# Designing a minibinder for a Saprolegniaceae PX domain-containing protein

Target sequence: MLPLLRSSLSSSEKQSLRCCVRGTSVVKRQGLFLSSLQVLYHIKVRVADEVWVSQTAMDDILQLHAQLLSIAKQHCTEFTKALSSLPCPKEPLFKKTEMLVIKGMCGELEHYLLNLVKLCERFDTPDVDLVEAQTLHFLKAAALQSSH

Starting binder: EDILIRSYYFDEDTGDFLGTVEVVRVNGKKRMFYIDGDSKEEYEIPDNDSDEPFYTEITITKDGKKVPLLVLIPKDKKR

In silico complex, binder last:
Amino acid sequence: MLPLLRSSLSSSEKQSLRCCVRGTSVVKRQGLFLSSLQVLYHIKVRVADEVWVSQTAMDDILQLHAQLLSIAKQHCTEFTKALSSLPCPKEPLFKKTEMLVIKGMCGELEHYLLNLVKLCERFDTPDVDLVEAQTLHFLKAAALQSSH
Amino acid sequence: EDILIRSYYFDEDTGDFLGTVEVVRVNGKKRMFYIDGDSKEEYEIPDNDSDEPFYTEITITKDGKKVPLLVLIPKDKKR
């Protein structure tokens, strides 16, 4: 029995997670300083026959990566070392809403997700399954509902 | 006029910039525009029974090709 019991998520299994990042939305952050801008990245996610779009800030990706490292460190395996060496994308301090910066960050996020999937395919230990589960949970939680 | 969200889109295959979509509030009502250079075209925002953010799809024409765009419609302001 897999430790995660992902029956509703898995029709088969180790189906490759595929991600494409080809859009963003720039929104005002709510709070005391309405001039603050946030960039939200659109991640098109494909797993088996399911396709959806998730929306995330880069800070949420940093938090995800930290969570994945925490899971992997409980086992302290070769997967832990590989994941620790995976660069996580980070927005620049300045000009983060400029179109060329946004395009570059979309590429960096897509590359990160591709490499994360490749790492999960290289190893066959229970911590890999947990990392995959957490990644899918994050992406599903970030999905906005659309009736169409 | 108050811009609620500005979305940037890139072609899935080439990475080429496709344009922007802006959702703006004008006289208390949300309106949606696709912008490509000097061109600006309005699209309807579907009615939604929920105040929550949602995606809607519009189809734009770029260089003779029809391209679907998923557009975030932000949560209504509470103030």

All structures and binding outcomes here are computed predictions, not measurements.

## Binder strands 1, 5 and 6 and nearby loops

Q: Does p.Asp2Glu with p.Phe54Lys raise, lower or preserve predicted binding?

A: It raises it, and this mutant becomes the baseline. The contacts do not explain why. Binder position 2, in strand 1, has no steady partner with either acid, and Lys54, in strand 5, only grazes target Gln145, as phenylalanine did.

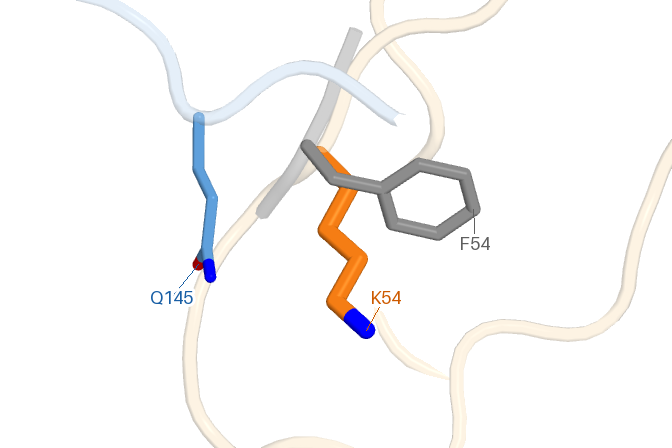
Binder p.Phe54Lys near target Gln145, with the old side chain gray, the new one orange and target residues blue. These views use one predicted model apiece and draw its polar contacts as dashes; the description keeps to bonds found in a majority of the models.

Q: What happens to binding when the binder carries p.Phe17Gly and p.Glu52Lys?

A: It probably deteriorates, so the baseline stays. Glycine removes the loop ring that rested on target Met99, and binder residues 10 to 12 lose contacts with target Arg22. The ring may help position this stretch. Loop residue 52 just brushes target Gln145 with either charge.

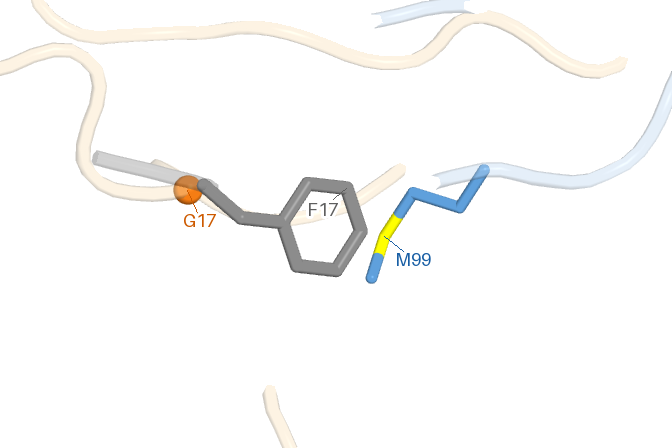
Binder p.Phe17Gly beside target Met99.

Q: Could p.Ser7Asn with p.Phe10Asp cost the binder some grip?

A: Yes, the predicted grip loosens sharply, and no reliable bound arrangement emerges. In the baseline's strand 1, Ser7 hydrogen-bonds to target Ser25, while Phe10 lies against target Arg22, Met99, Ile102 and Lys103. Aspartate plausibly suits that greasy patch poorly, and asparagine may crowd Ser25.

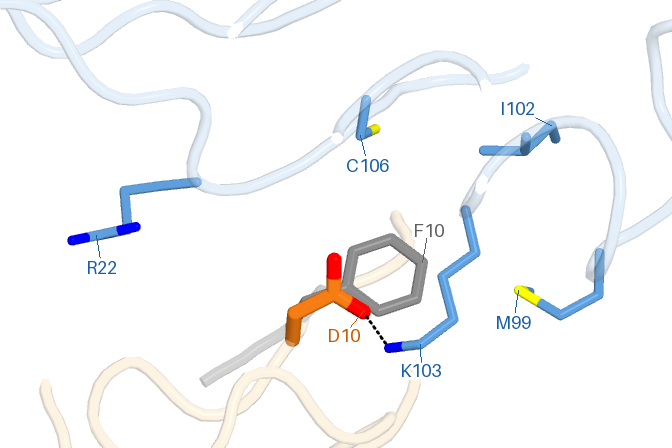
Binder p.Phe10Asp among target Arg22, Met99, Ile102 and Lys103.

Q: Is p.Glu12Asp with p.Leu70Gly expected to raise, lower or preserve binding?

A: Lower it. The shorter Asp12 keeps the loop's backbone hydrogen bond to target Arg22 but loses the salt bridge to target Lys44 and the packing on Cys20 and Arg22. In strand 6, Gly70 gives up target Val53, which binder Tyr55 picks up while leaving target Gln145 and Ser146. Either mutation could be responsible.

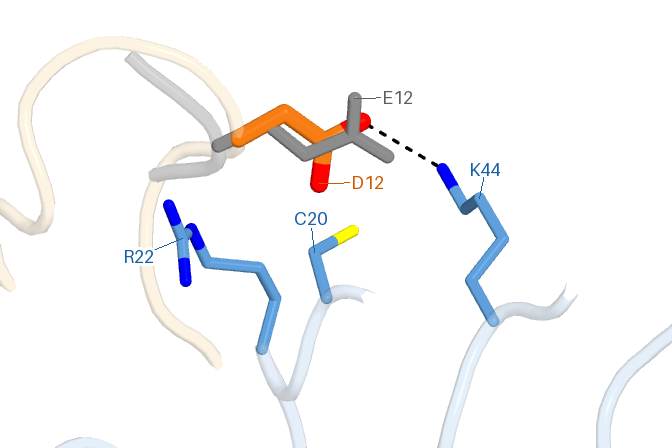
Binder p.Glu12Asp near target Cys20, Arg22 and Lys44.

Q: How does binding respond to p.Phe17Leu and p.Lys54Tyr?

A: It probably weakens. Leu17 still reaches target Met99 and Tyr54 settles against target Ser147, yet binder residues 10 to 12 lose contacts with target Arg22. The same happened with Gly17, suggesting that Phe17 supports the loop in a way that merely touching Met99 cannot.

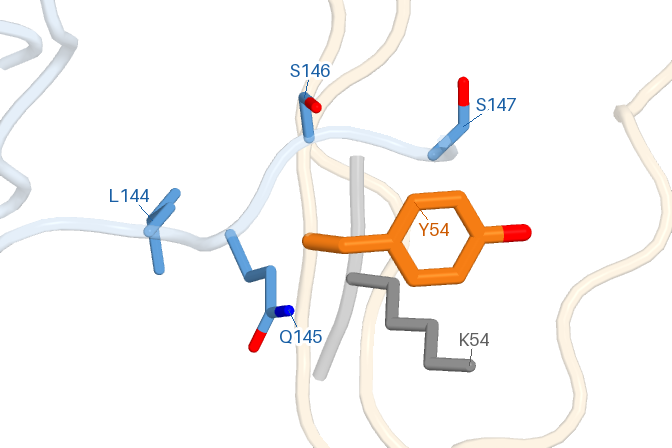
Binder p.Lys54Tyr beside target residues Leu144 to Ser147.

Q: Could p.Asp11Glu with p.Leu72Asp loosen the binder's hold?

A: Yes, the modelled hold loosens. Loop residue 11 keeps its backbone hydrogen bond to target Arg22. In strand 6, Asp72 replaces leucine's packing on target Gln55 with a hydrogen bond, which may not repay the cost of drawing a charge out of water.

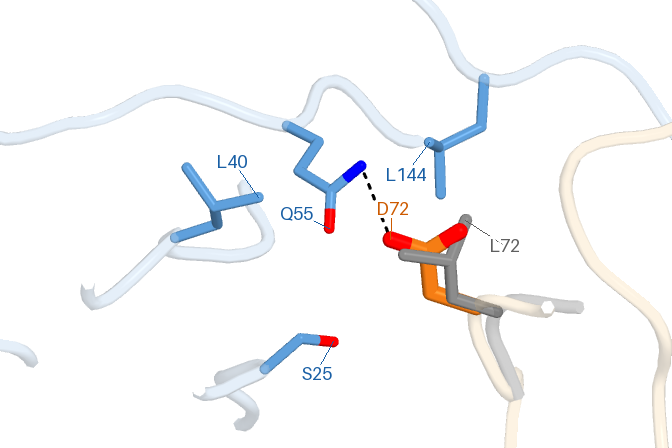
Binder p.Leu72Asp near target Leu40, Gln55 and Leu144.

Q: Does p.Ser7Gln with p.Glu12Tyr raise, lower or preserve predicted binding?

A: It lowers it greatly, leaving no dependable model of the complex. Glutamine may be too long for serine's place against target Ser25, and uncharged tyrosine cannot replace Glu12's salt bridge to target Lys44.

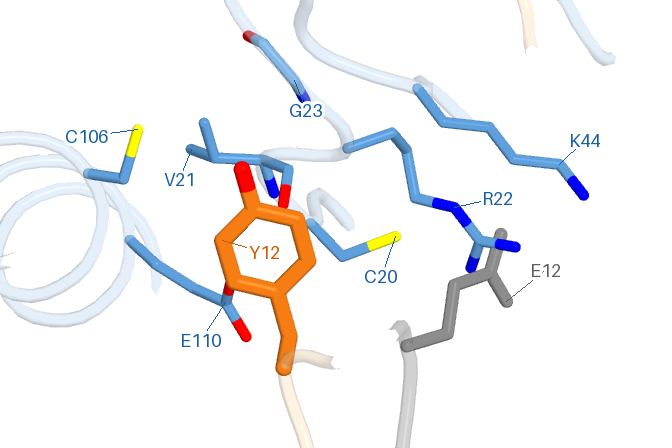
Binder p.Glu12Tyr near target Cys20, Arg22 and Lys44.

## The helix-facing side of binder strand 1

Q: What happens to binding with p.Tyr8Ala and p.Phe10Trp?

A: It probably improves, and both mutations join the baseline. Ala8 keeps target Met99 but gives up tyrosine's contacts with Val26 and Ile102. Trp10 lies on target Arg22, Met99 and Lys103, no longer on Ile102, and binder Gly15 loses its hydrogen bond to Lys103. Backbone pairing with target Thr24 and Arg22 survives. These losses do not explain the gain, but shrinking one side chain may make room for its larger neighbor.

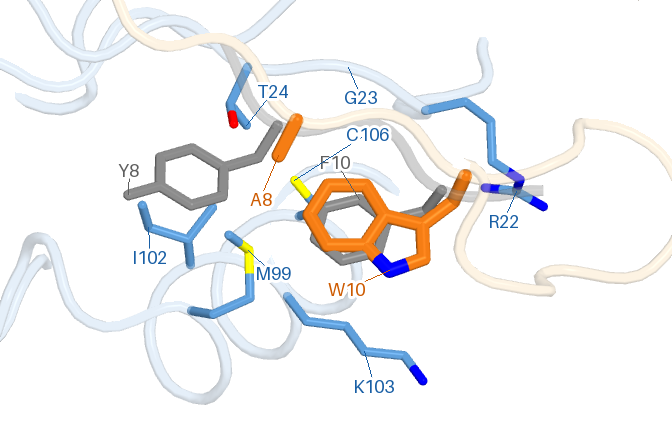
Binder p.Phe10Trp and p.Tyr8Ala near target Arg22, Thr24, Met99 and Lys103.

Q: Could p.Trp10Phe with p.Lys54Phe cost the binder some grip?

A: Yes, the predicted grip loosens greatly. Phe10 keeps its backbone pairing but packs only on target Lys103, losing Arg22 and Met99. With the small Ala8 alongside, phenylalanine may underfill the site. Residue 54 still rests on target Ser147, but its reversion could also contribute, as binder Tyr55 loses a hydrogen bond to Ser147 and binder Leu72 leaves target Gln55.

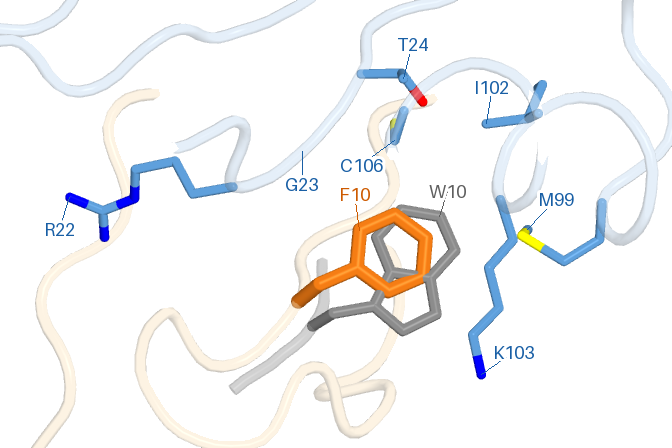
Binder p.Trp10Phe near target Arg22, Met99 and Lys103.

## Contacts with the target's strands and tail

Q: Is p.Glu12Lys with p.Tyr55Gln expected to raise, lower or preserve binding?

A: Lower it. Binder Lys12 loses the salt bridge and puts a positive charge near target Lys44 and Arg22, a likely source of repulsion. In strand 5, binder Gln55 keeps backbone pairing with target Gln145 and Ser147 and still touches Leu144, but loses tyrosine's packing on Gln145 and Ser146.

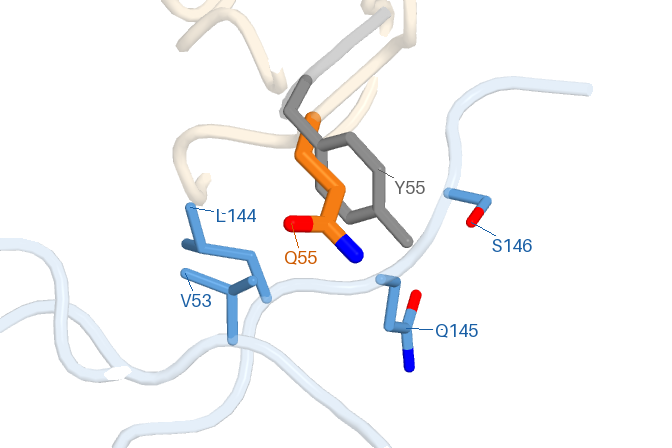
Binder p.Tyr55Gln beside target Leu144, Gln145 and Ser146.

Q: What becomes of binding with p.Glu12Met and p.Leu72Gln?

A: It probably deteriorates severely, and the binder's placement becomes uncertain. Methionine offers length without the charge that paired with target Lys44, while glutamine makes the side chain that packed on target Gln55 polar. Their effects cannot be separated.

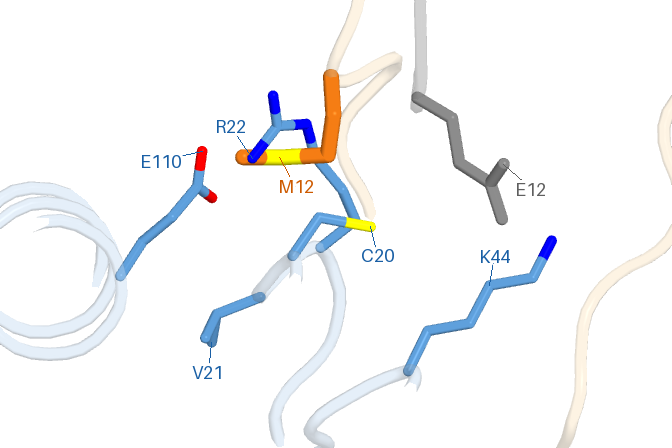
Binder p.Glu12Met, laid onto the baseline's pose, near target Arg22 and Lys44.

Q: Could p.Ser7Asp with p.Ala8Lys weaken the binder's hold?

A: Yes, the computed hold weakens drastically, with no trustworthy pose. Both mutations put charges into the paired strand, where Ser7 met target Ser25 and Ala8 met target Met99. Bulk alone seems an unlikely problem at position 8, which once held tyrosine, though that was beside the smaller Phe10.

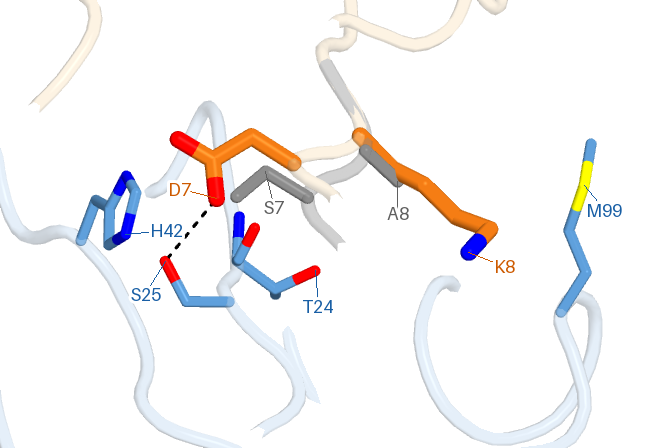
Binder p.Ala8Lys and p.Ser7Asp near target Thr24, Ser25 and Met99.

Q: Does p.Lys30Leu with p.Tyr55Thr raise, lower or preserve predicted binding?

A: It roughly preserves it, and the baseline stays. Residue 30, in strand 3, has no lasting target contact either way. Thr55 loses packing on target Gln145 and Ser146, but keeps Leu144 and the backbone pairing, and adds a hydrogen bond to the backbone of Gln145. The ring appears dispensable.

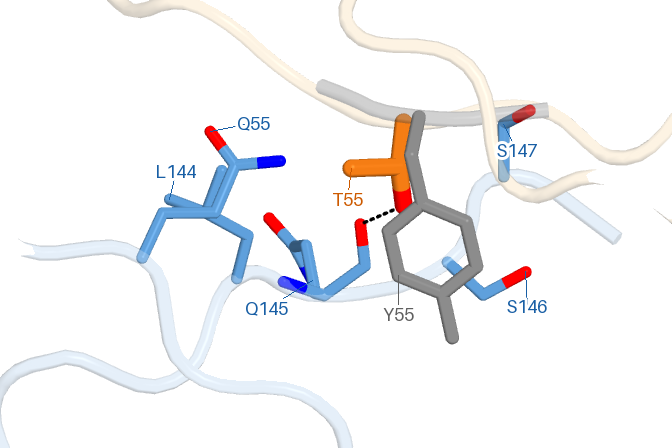
Binder p.Tyr55Thr beside target residues Leu144 to Ser147.

Q: What happens to binding when the binder carries p.Trp10Gln and p.Leu72Asn?

A: It probably falls steeply. Gln10 gains a hydrogen bond to the backbone of target Val21 but abandons target Met99 and Lys103, and binder Ala8 also loses Met99. Asn72 trades packing on target Gln55 for a hydrogen bond. New polar contacts seem a poor substitute for nonpolar cover.

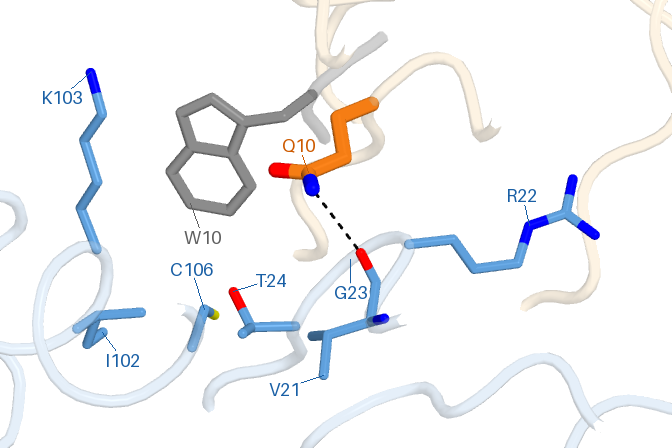
Binder p.Trp10Gln near target Val21, Arg22 and Lys103.

## The rim of the interface

Q: Could p.Glu1Asn with p.Asp47Pro cost the binder some grip?

A: No, the predicted grip stays about as before, and neither mutation is kept. Both loop positions lacked steady target contacts. Asn1 gains none, and Pro47 only skims target Ser147.

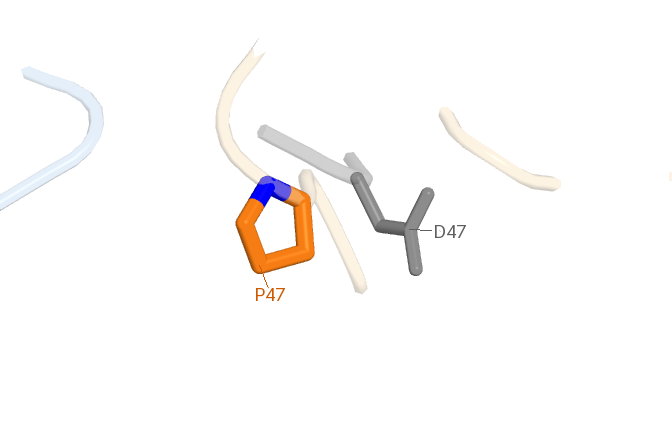
Binder p.Asp47Pro, with no target residue close enough to draw.

Q: Is p.Tyr43Arg with p.Tyr55Thr expected to raise, lower or preserve binding?

A: Roughly preserve it, so the baseline stands. Residue 43, in strand 4, stays clear of the target. Thr55 now holds only a hydrogen bond to the backbone of target Gln145, and binder Lys54 and Leu72 lose their packing. Strand 1 may compensate through new contacts with target Gly23, Ser25 and His42.

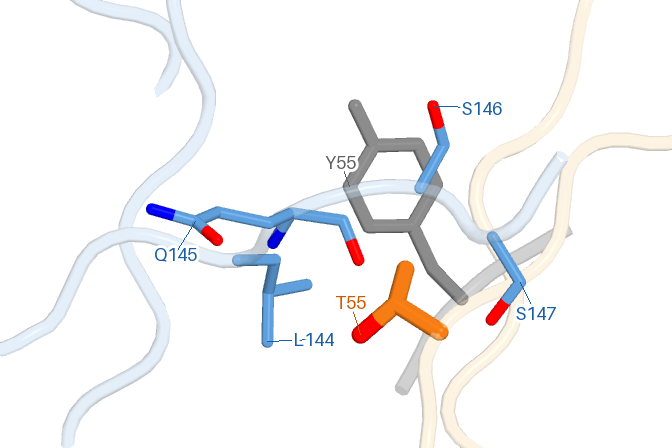
Binder p.Tyr55Thr near target Leu144, Gln145 and Ser147.

## The whole interface

The best design carries p.Asp2Glu, p.Tyr8Ala, p.Phe10Trp and p.Phe54Lys, and is predicted to bind better than the starting binder. In its confidently modelled complex, binder Glu2 forms a salt bridge with target Lys28.

Final binder: EEILIRSAYWDEDTGDFLGTVEVVRVNGKKRMFYIDGDSKEEYEIPDNDSDEPKYTEITITKDGKKVPLLVLIPKDKKR

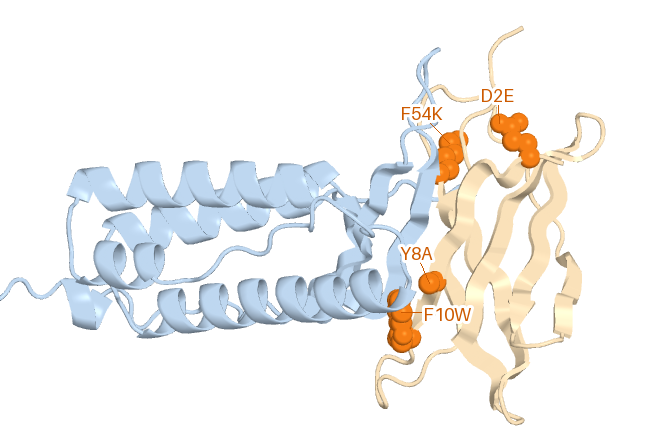
The final complex, with the target pale blue, the binder pale orange and side chains that differ from the start as orange spheres.

Because mutations came in pairs, preferences at single positions are inferences. The predictions favor a binder strand whose residues 6, 8 and 10 pair with the backbone of target Val26, Thr24 and Arg22. Along it, they favor a small serine at 7 against target Ser25, and a large aromatic at 10 over target Met99 and Lys103, ideally tryptophan beside alanine at 8.

In the following loop, they favor a long acid at 12 to reach target Lys44, and phenylalanine at 17 on Met99. Leucines at binder positions 70 and 72 suit target Val53 and Gln55. At the target's tail, lysine fares better than aromatics at binder position 54, while 55 accepts tyrosine or threonine.

The predictions disfavor larger or charged residues at 7, lysine at 8, polar residues at 10 or 72, glycine at 70, smaller side chains at 17, and shortening or removing the acid at 12.